Engineer: The target is a helix-turn-helix transcriptional regulator from Pseudomonadota, possibly just one domain of it: MRQLAQAVGLSEKRLQAGFMSLYGQSVHGCLLQARMDAAAGLLRRGCSVTETAYSIGFSSLSHFIKAFKAHRGATPKAWLRGAAQ

The starting minibinder has 77 residues: SNKKILEILVDFFEAFVKEVEKKGGGKKSKKLVKKIKKLIKKIKKELEEDDADKFIKIINLLMEIEGIVKELIKLNQ

Computed backbone of the complex, before any changes:
Amino acid sequence: MRQLAQAVGLSEKRLQAGFMSLYGQSVHGCLLQARMDAAAGLLRRGCSVTETAYSIGFSSLSHFIKAFKAHRGATPKAWLRGAAQ
Amino acid sequence: SNKKILEILVDFFEAFVKEVEKKGGGKKSKKLVKKIKKLIKKIKKELEEDDADKFIKIINLLMEIEGIVKELIKLNQ
């Protein structure tokens, strides 16, 4: 890939395409990954699934559970059981 | 790692701000650029601390920056 400056466009479409070209993920995808990683940290520290979902910006517990499962391969509850082993 | 992905986003938004500054702009554009720079500085300080609560703050700051970036794009069209 070329320089970071060359990838950055001043239109929404060009900005997103440049980011995807450089990093292999969308801006939204990177933010979602960071949110899910932070969620895993909160859960390991004993935060409830509900508190975790809202702390990282979800307005719906069911949407959070779906996203977490898609990202981590298991629901928050099942994932915690595996992590505790 | 979580820190790595956050650093990628910060670097990209810094590059965007440089491109906006290079093109120049009005008073409104300059205000928004200053706001993003302040948010980036805050994020970089939080990234030096190894604390999970800081990652949530950083994520929220990045989401705020993304909103300002969209606003700047509209101003330059």
């Amino acid at each position: 890939m070329r320089q970071l400056a060359q990838a950055v466009g001043l239109s929404e479409k060009r900005l997103q395409a440049g980011f995807m070209s450089l990093y292999g993920q969308s801006v939204h995808g990177c933010l979602l990954q960071a949110r899910m990683d932070a969620a895993a940290g909160l859960l390991r520290r004993g935060c409830s699934v509900t508190e975790t979902a809202y702390s990282i910006g979800f307005s719906s517990l069911s949407h959070f559970i779906k996203a977490f499962k898609a990202h981590r391969g298991a629901t928050p509850k099942a994932w915690l059981r595996g992590a505790a082993q | 790692s979580n820190k790595k992905i956050l650093e990628i986003l910060v670097d990209f938004f810094e590059a965007f701000v440089k491109e906006v500054e290079k093109k120049g702009g009005g008073k409104k554009s300059k205000k928004l650029v200053k706001k993003i720079k302040k948010l980036i500085k805050k994020i970089k300080k939080e990234l030096e601390e190894d604390d999970a609560d800081k990652f949530i703050k950083i994520i929220n700051l990045l989401m705020e920056i993304e909103g300002i970036v969209k606003e700047l794009i509209k101003l330059n069209q």

How does it sit?

Analyst: Helices 1 and 3 form the binding face. On helix 1, binder Leu9 rests against target Phe19, Cys30 and Leu31, and binder Phe12 against target Leu4, Val8, Leu15 and Phe19. Helix 3 covers target Leu31, Ala34, Arg35 and Leu42, while its Asp53 forms a salt bridge with target Arg45. All the structures and binding effects here are computed, not measured.

Engineer: What does the binder substitution L9F do?

Analyst: Predicted affinity decreases sharply. Leucine fitted against target Phe19, Cys30 and Leu31, but with phenylalanine no reliable binding arrangement emerges. The rigid ring is probably too bulky for that spot.

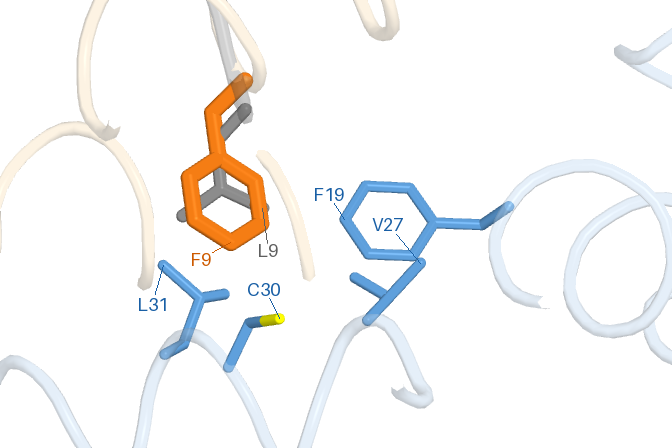
L9F near target Phe19, Val27, Cys30 and Leu31, with the old side chain gray, the new one orange and target residues blue. These views use one predicted model apiece and draw its polar contacts as dashes; a bond that most other predictions lack is treated as absent in the text.

Engineer: And L9F together with G26S, K42S and I43L?

Analyst: That candidate is predicted to be very harmful too. The added substitutions lie in a loop and helix 2, at positions without steady target contact, and they fail to restore a dependable pose.

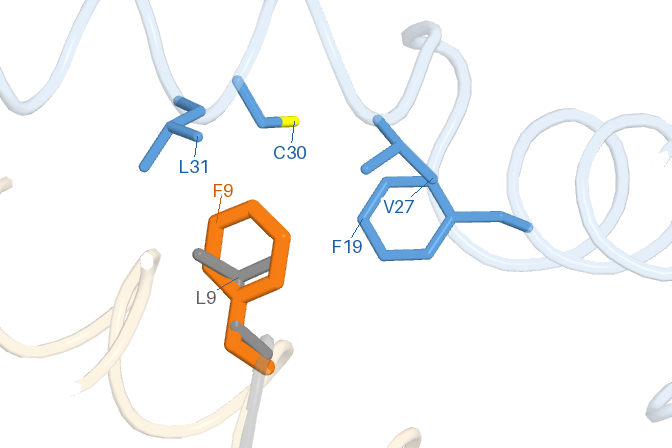
L9F beside target Phe19, Val27, Cys30 and Leu31.

Engineer: What about I5Y, I8E, L9V and K23E?

Analyst: Predicted affinity decreases steeply, and the pose is uncertain. All four change helix 1 contacts. Glutamate at 8 brings charge to where isoleucine met target Phe19 and Tyr23, and valine at 9 has less reach than leucine. Either might hurt, but their effects can't be separated from the rest.

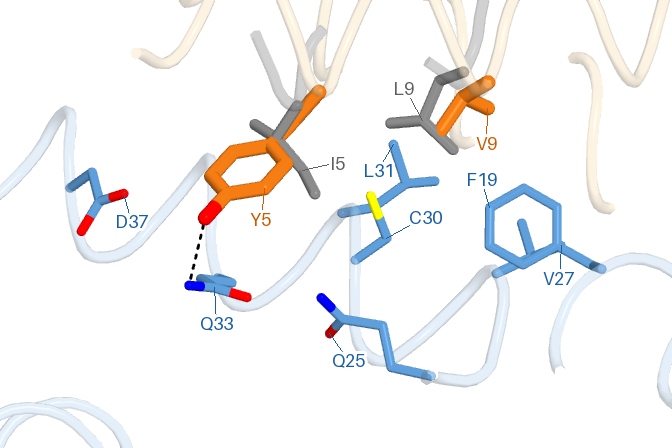
L9V and I5Y with target Phe19, Cys30, Leu31 and Asp37.

Engineer: How do I8P, L9F, F13L and A15G fare?

Analyst: They are predicted to be severely harmful as a set, with no trustworthy pose. Proline and glycine tend to destabilize helices, though L9F was damaging enough alone.

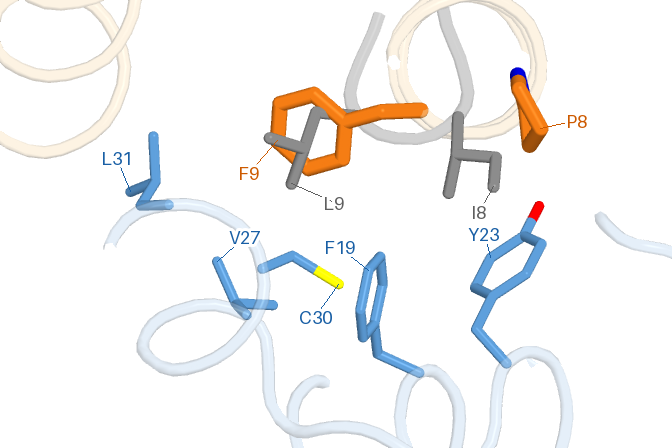
L9F and I8P laid onto the earlier design's pose, near target Phe19, Tyr23 and Leu31.

Engineer: And L9Y, I59W, V69Y and Q77N?

Analyst: Again there is a large decrease in predicted affinity, and no convincing complex. Big rings replace binder Leu9 and Ile59, which lay against target Ala34 and Arg35. Crowding is plausible, though no single substitution can be blamed.

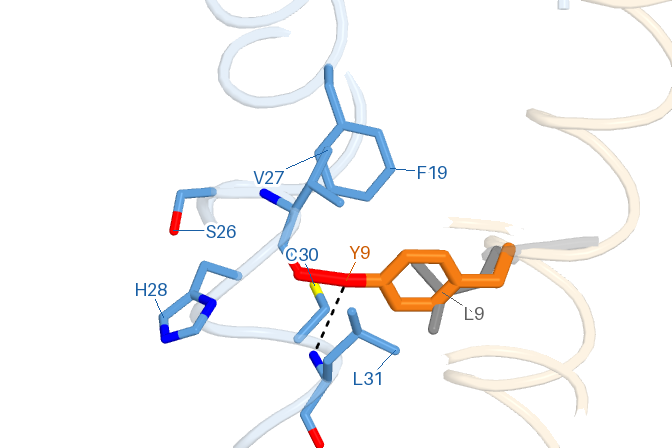
L9Y among target Phe19, Val27, Cys30 and Leu31.

Engineer: What does K23R do at the end of helix 1?

Analyst: It is predicted to be harmless. Arginine keeps lysine's positive charge and leans on target Leu10 just as lysine did. With no gain, it isn't kept.

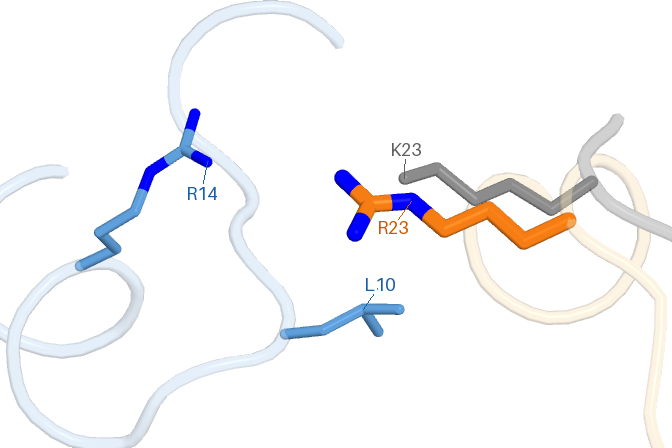
K23R beside target Leu10 and Arg14.

Engineer: And Q77V, at the binder's tail?

Analyst: Predicted affinity is about the same. Glutamine only grazed target Ser11, and valine has no steady partner. Binder Asn60 gains a hydrogen bond to the backbone of target Ser55, without evident benefit.

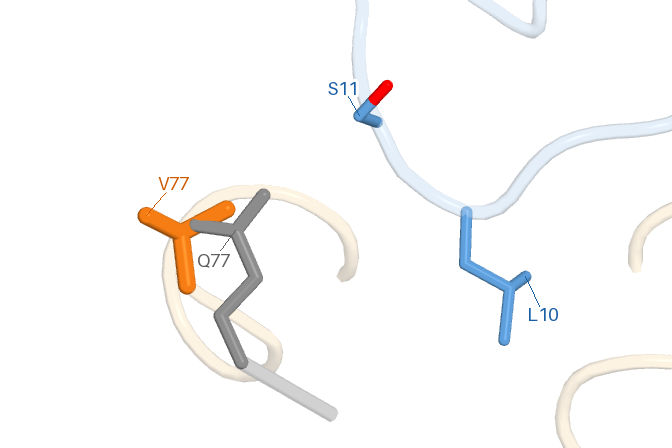
Q77V near target Leu10 and Ser11.

Engineer: What about I56T in helix 3?

Analyst: That is predicted to be harmless as well. The smaller, polar threonine trades isoleucine's contact with target Leu42 for one with Ser55. Hydrogen bonds appear from binder Asn60 and the Ala52 backbone, perhaps offsetting the loss. The starting design remains the best design so far.

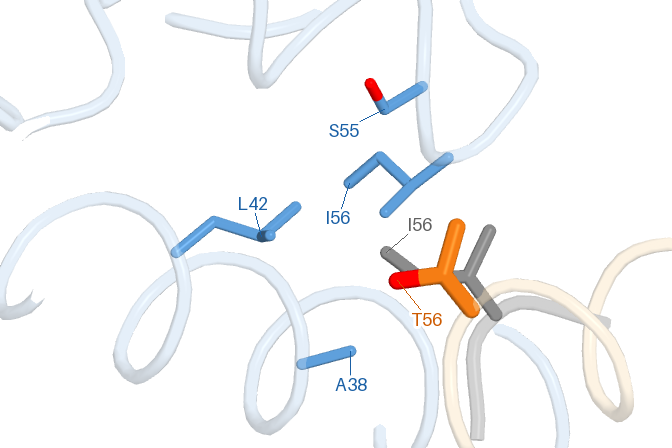
The binder's I56T with target Ala38, Leu42 and Ser55.

Engineer: What happens with F12R?

Analyst: Predicted affinity decreases, and the binder shifts. Arginine leaves the nonpolar patch that phenylalanine covered, instead touching target Val27 and hydrogen bonding to Ser26. Helix 3 gains contacts, but binder Ile8 loses target Phe19 and Tyr23. The patch seems poorly suited to a charge.

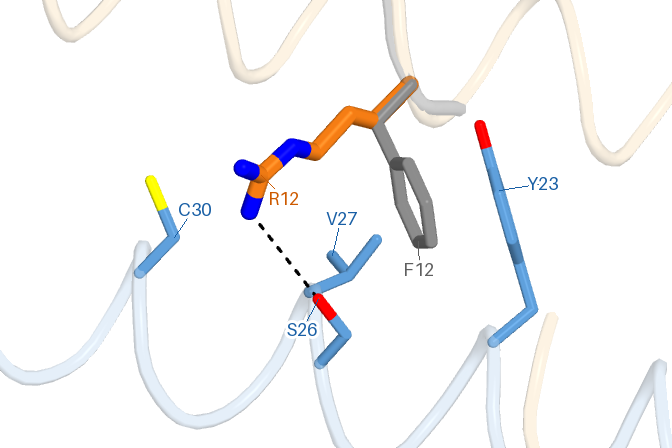
F12R with the old binder laid onto the new pose, near target Tyr23, Ser26 and Val27.

Engineer: And A15G alone?

Analyst: It is predicted to be harmless. Removing the methyl group loses the contact with target Leu4, which apparently contributes little.

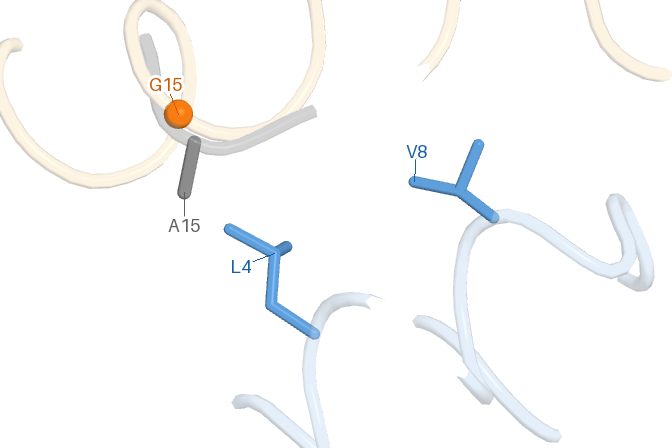
A15G next to target Leu4 and Val8.

Engineer: What does A52D change?

Analyst: Predicted affinity holds level. Alanine touched target Arg45, and aspartate forms a salt bridge with it. Binder Asp53 already pairs with that arginine in the starting design, so another acid may add little. It isn't carried forward.

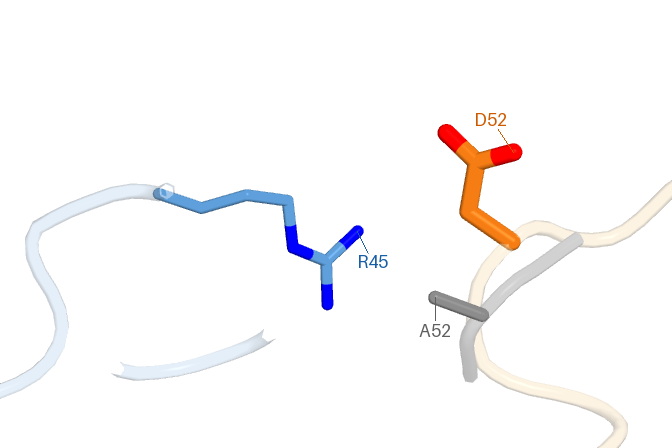
A52D beside target Arg45.

Engineer: How about I5K?

Analyst: Predicted affinity increases. Isoleucine touched only target Cys30. Lysine keeps that contact, extends along Gln33 and Ala34, and forms a salt bridge with Asp37. Its long hydrocarbon stem and charged tip seem to suit a nonpolar stretch ending in an acid. This becomes the best design so far.

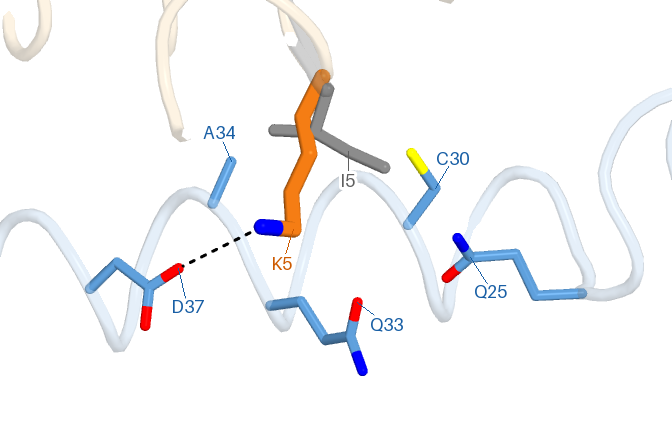
I5K with target Cys30, Gln33, Ala34 and Asp37.

Engineer: And I56V on top of that?

Analyst: It is predicted to be helpful, and it is kept. In this background, isoleucine and valine both touch target Leu42 and Ser55, so the contacts don't explain the gain. A smaller side chain may fit better if it stays nonpolar, although the similarly sized threonine was tried in a different background.

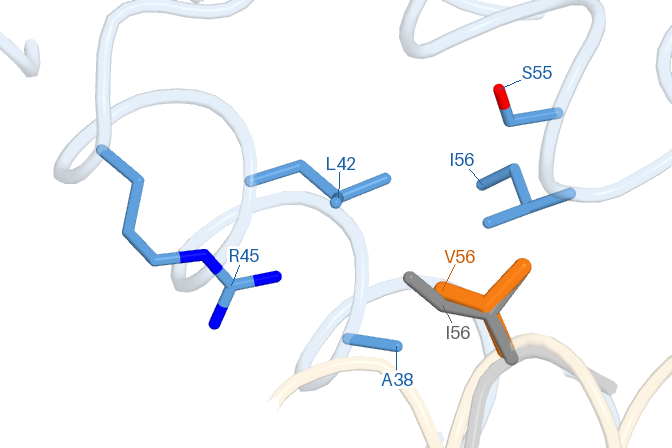
The binder's I56V with target Ala38, Leu42, Arg45 and Ser55.

Engineer: What comes of adding N2L, I8A, F12Y and M63I?

Analyst: Together they increase predicted affinity, giving a new best design so far. Binder Tyr12 retains most of the contacts phenylalanine had by this stage, loses target Leu4, and adds hydrogen bonding to the backbone at Leu15 and Phe19. Binder Leu2 gives up asparagine's hydrogen bond to target Ala34 but reaches Ala38. Binder Ala8 still meets target Phe19 and Tyr23, while binder Ile63 keeps Arg35 and drops Leu31 and Gly57. The tyrosine hydroxyl is an appealing explanation, but the credit belongs to the group.

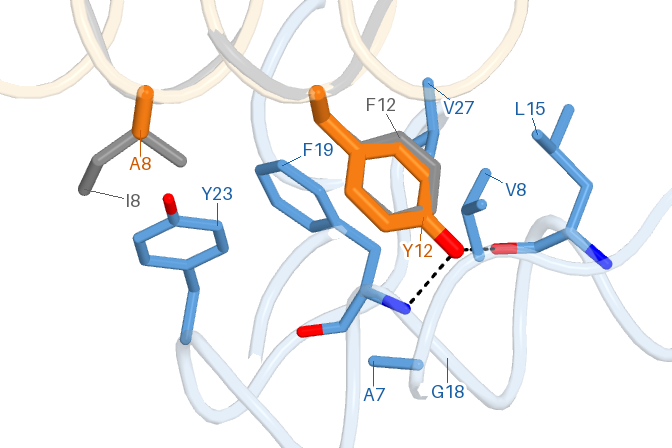
F12Y and I8A with target Val8, Leu15, Gly18, Phe19, Tyr23 and Val27.

Engineer: What about I73V, late in helix 3?

Analyst: No real change in affinity is predicted. Valine keeps the contact with target Ser11 and adds Glu12. This polar edge seems indifferent to the trimming, and isoleucine stays.

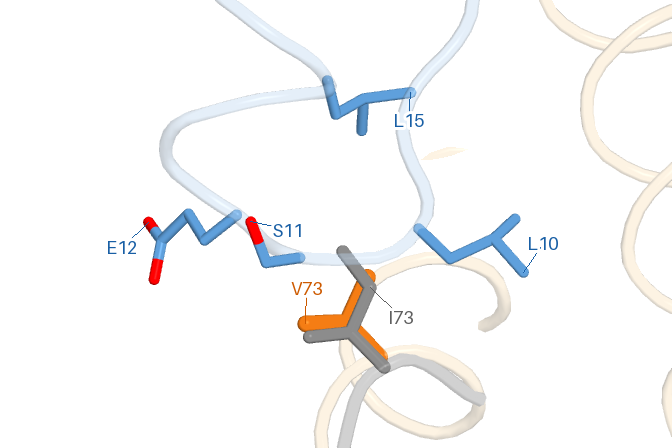
I73V near target Leu10, Ser11 and Glu12.

Engineer: And A15V?

Analyst: It is predicted to be harmless. Valine touches target Met1 and Ala5 in place of Leu4. Like glycine, it suggests a tolerant position, and it isn't adopted.

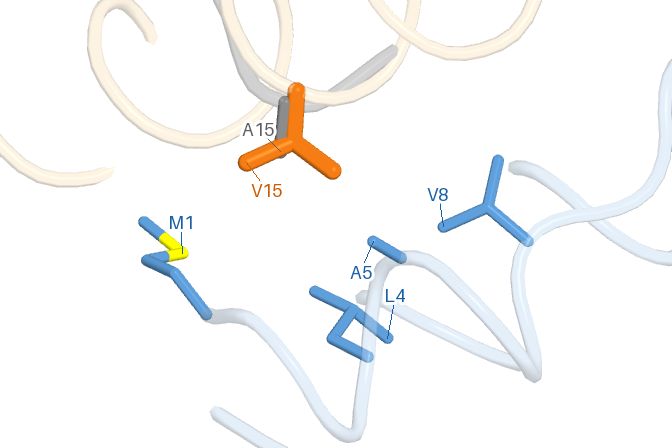
A15V beside target Met1, Leu4 and Ala5.

Engineer: What do Y12Q, E19K, L62Q and I63K do?

Analyst: Predicted affinity decreases drastically, with no credible pose. The binder loses its ring at 12, reverses a charge next to target Ala5 and Val8, and turns polar where it met Leu31 and Arg35. Lost nonpolar packing is a likely cause, and lysine may also repel Arg35, but none of this is isolated.

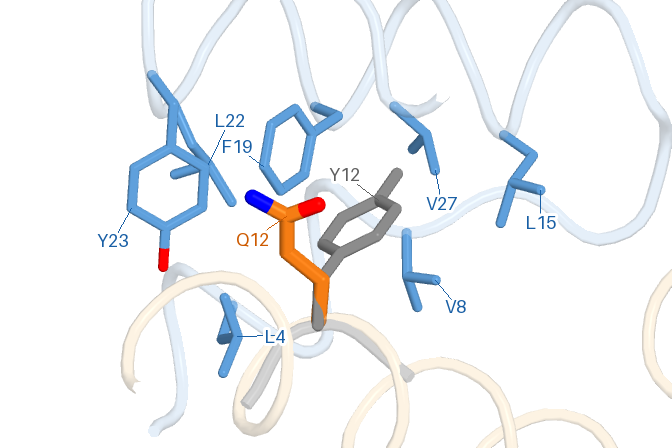
Y12Q laid onto the earlier design's pose, near target Val8, Leu15, Phe19 and Val27.

Engineer: Which design is best overall?

Analyst: The one carrying N2L, I5K, I8A, F12Y, I56V and M63I: SLKKKLEALVDYFEAFVKEVEKKGGGKKSKKLVKKIKKLIKKIKKELEEDDADKFVKIINLLIEIEGIVKELIKLNQ

Its interface is confidently modelled, and its predicted affinity is far above the start's.

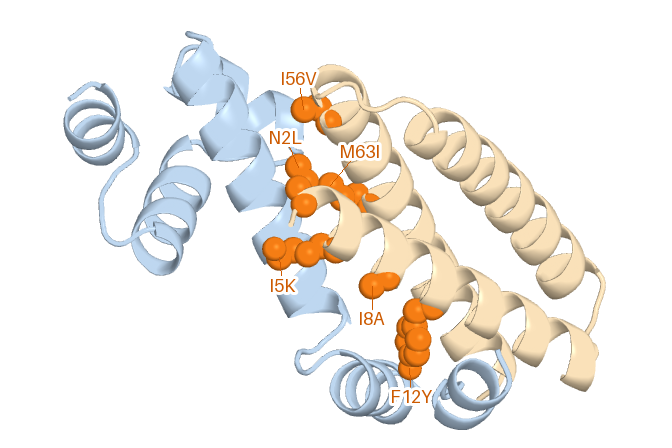
The final complex, with the target pale blue, the binder pale orange and side chains that differ from the start as orange spheres.

Engineer: So what does this target want from a binder?

Analyst: The predictions favor a nonpolar center with matched charges at its edges. On helix 1, that means leucine at 9 against target Phe19, Val27, Cys30 and Leu31, an aromatic ring at 12 over Val8, Leu15 and Phe19, and lysine at 5 reaching Asp37. On helix 3, they favor valine at 56 against target Leu42. The best design also retains binder Phe16, Ile59 and Leu62 for packing and Asp53 opposite target Arg45, though none was tested alone. Binder positions 15, 23, 52, 73 and 77 tolerate the single substitutions tried. The predictions argue against phenylalanine at 9 and arginine at 12 and, less specifically, against combinations that crowd the nonpolar face, make it polar or put proline in helix 1.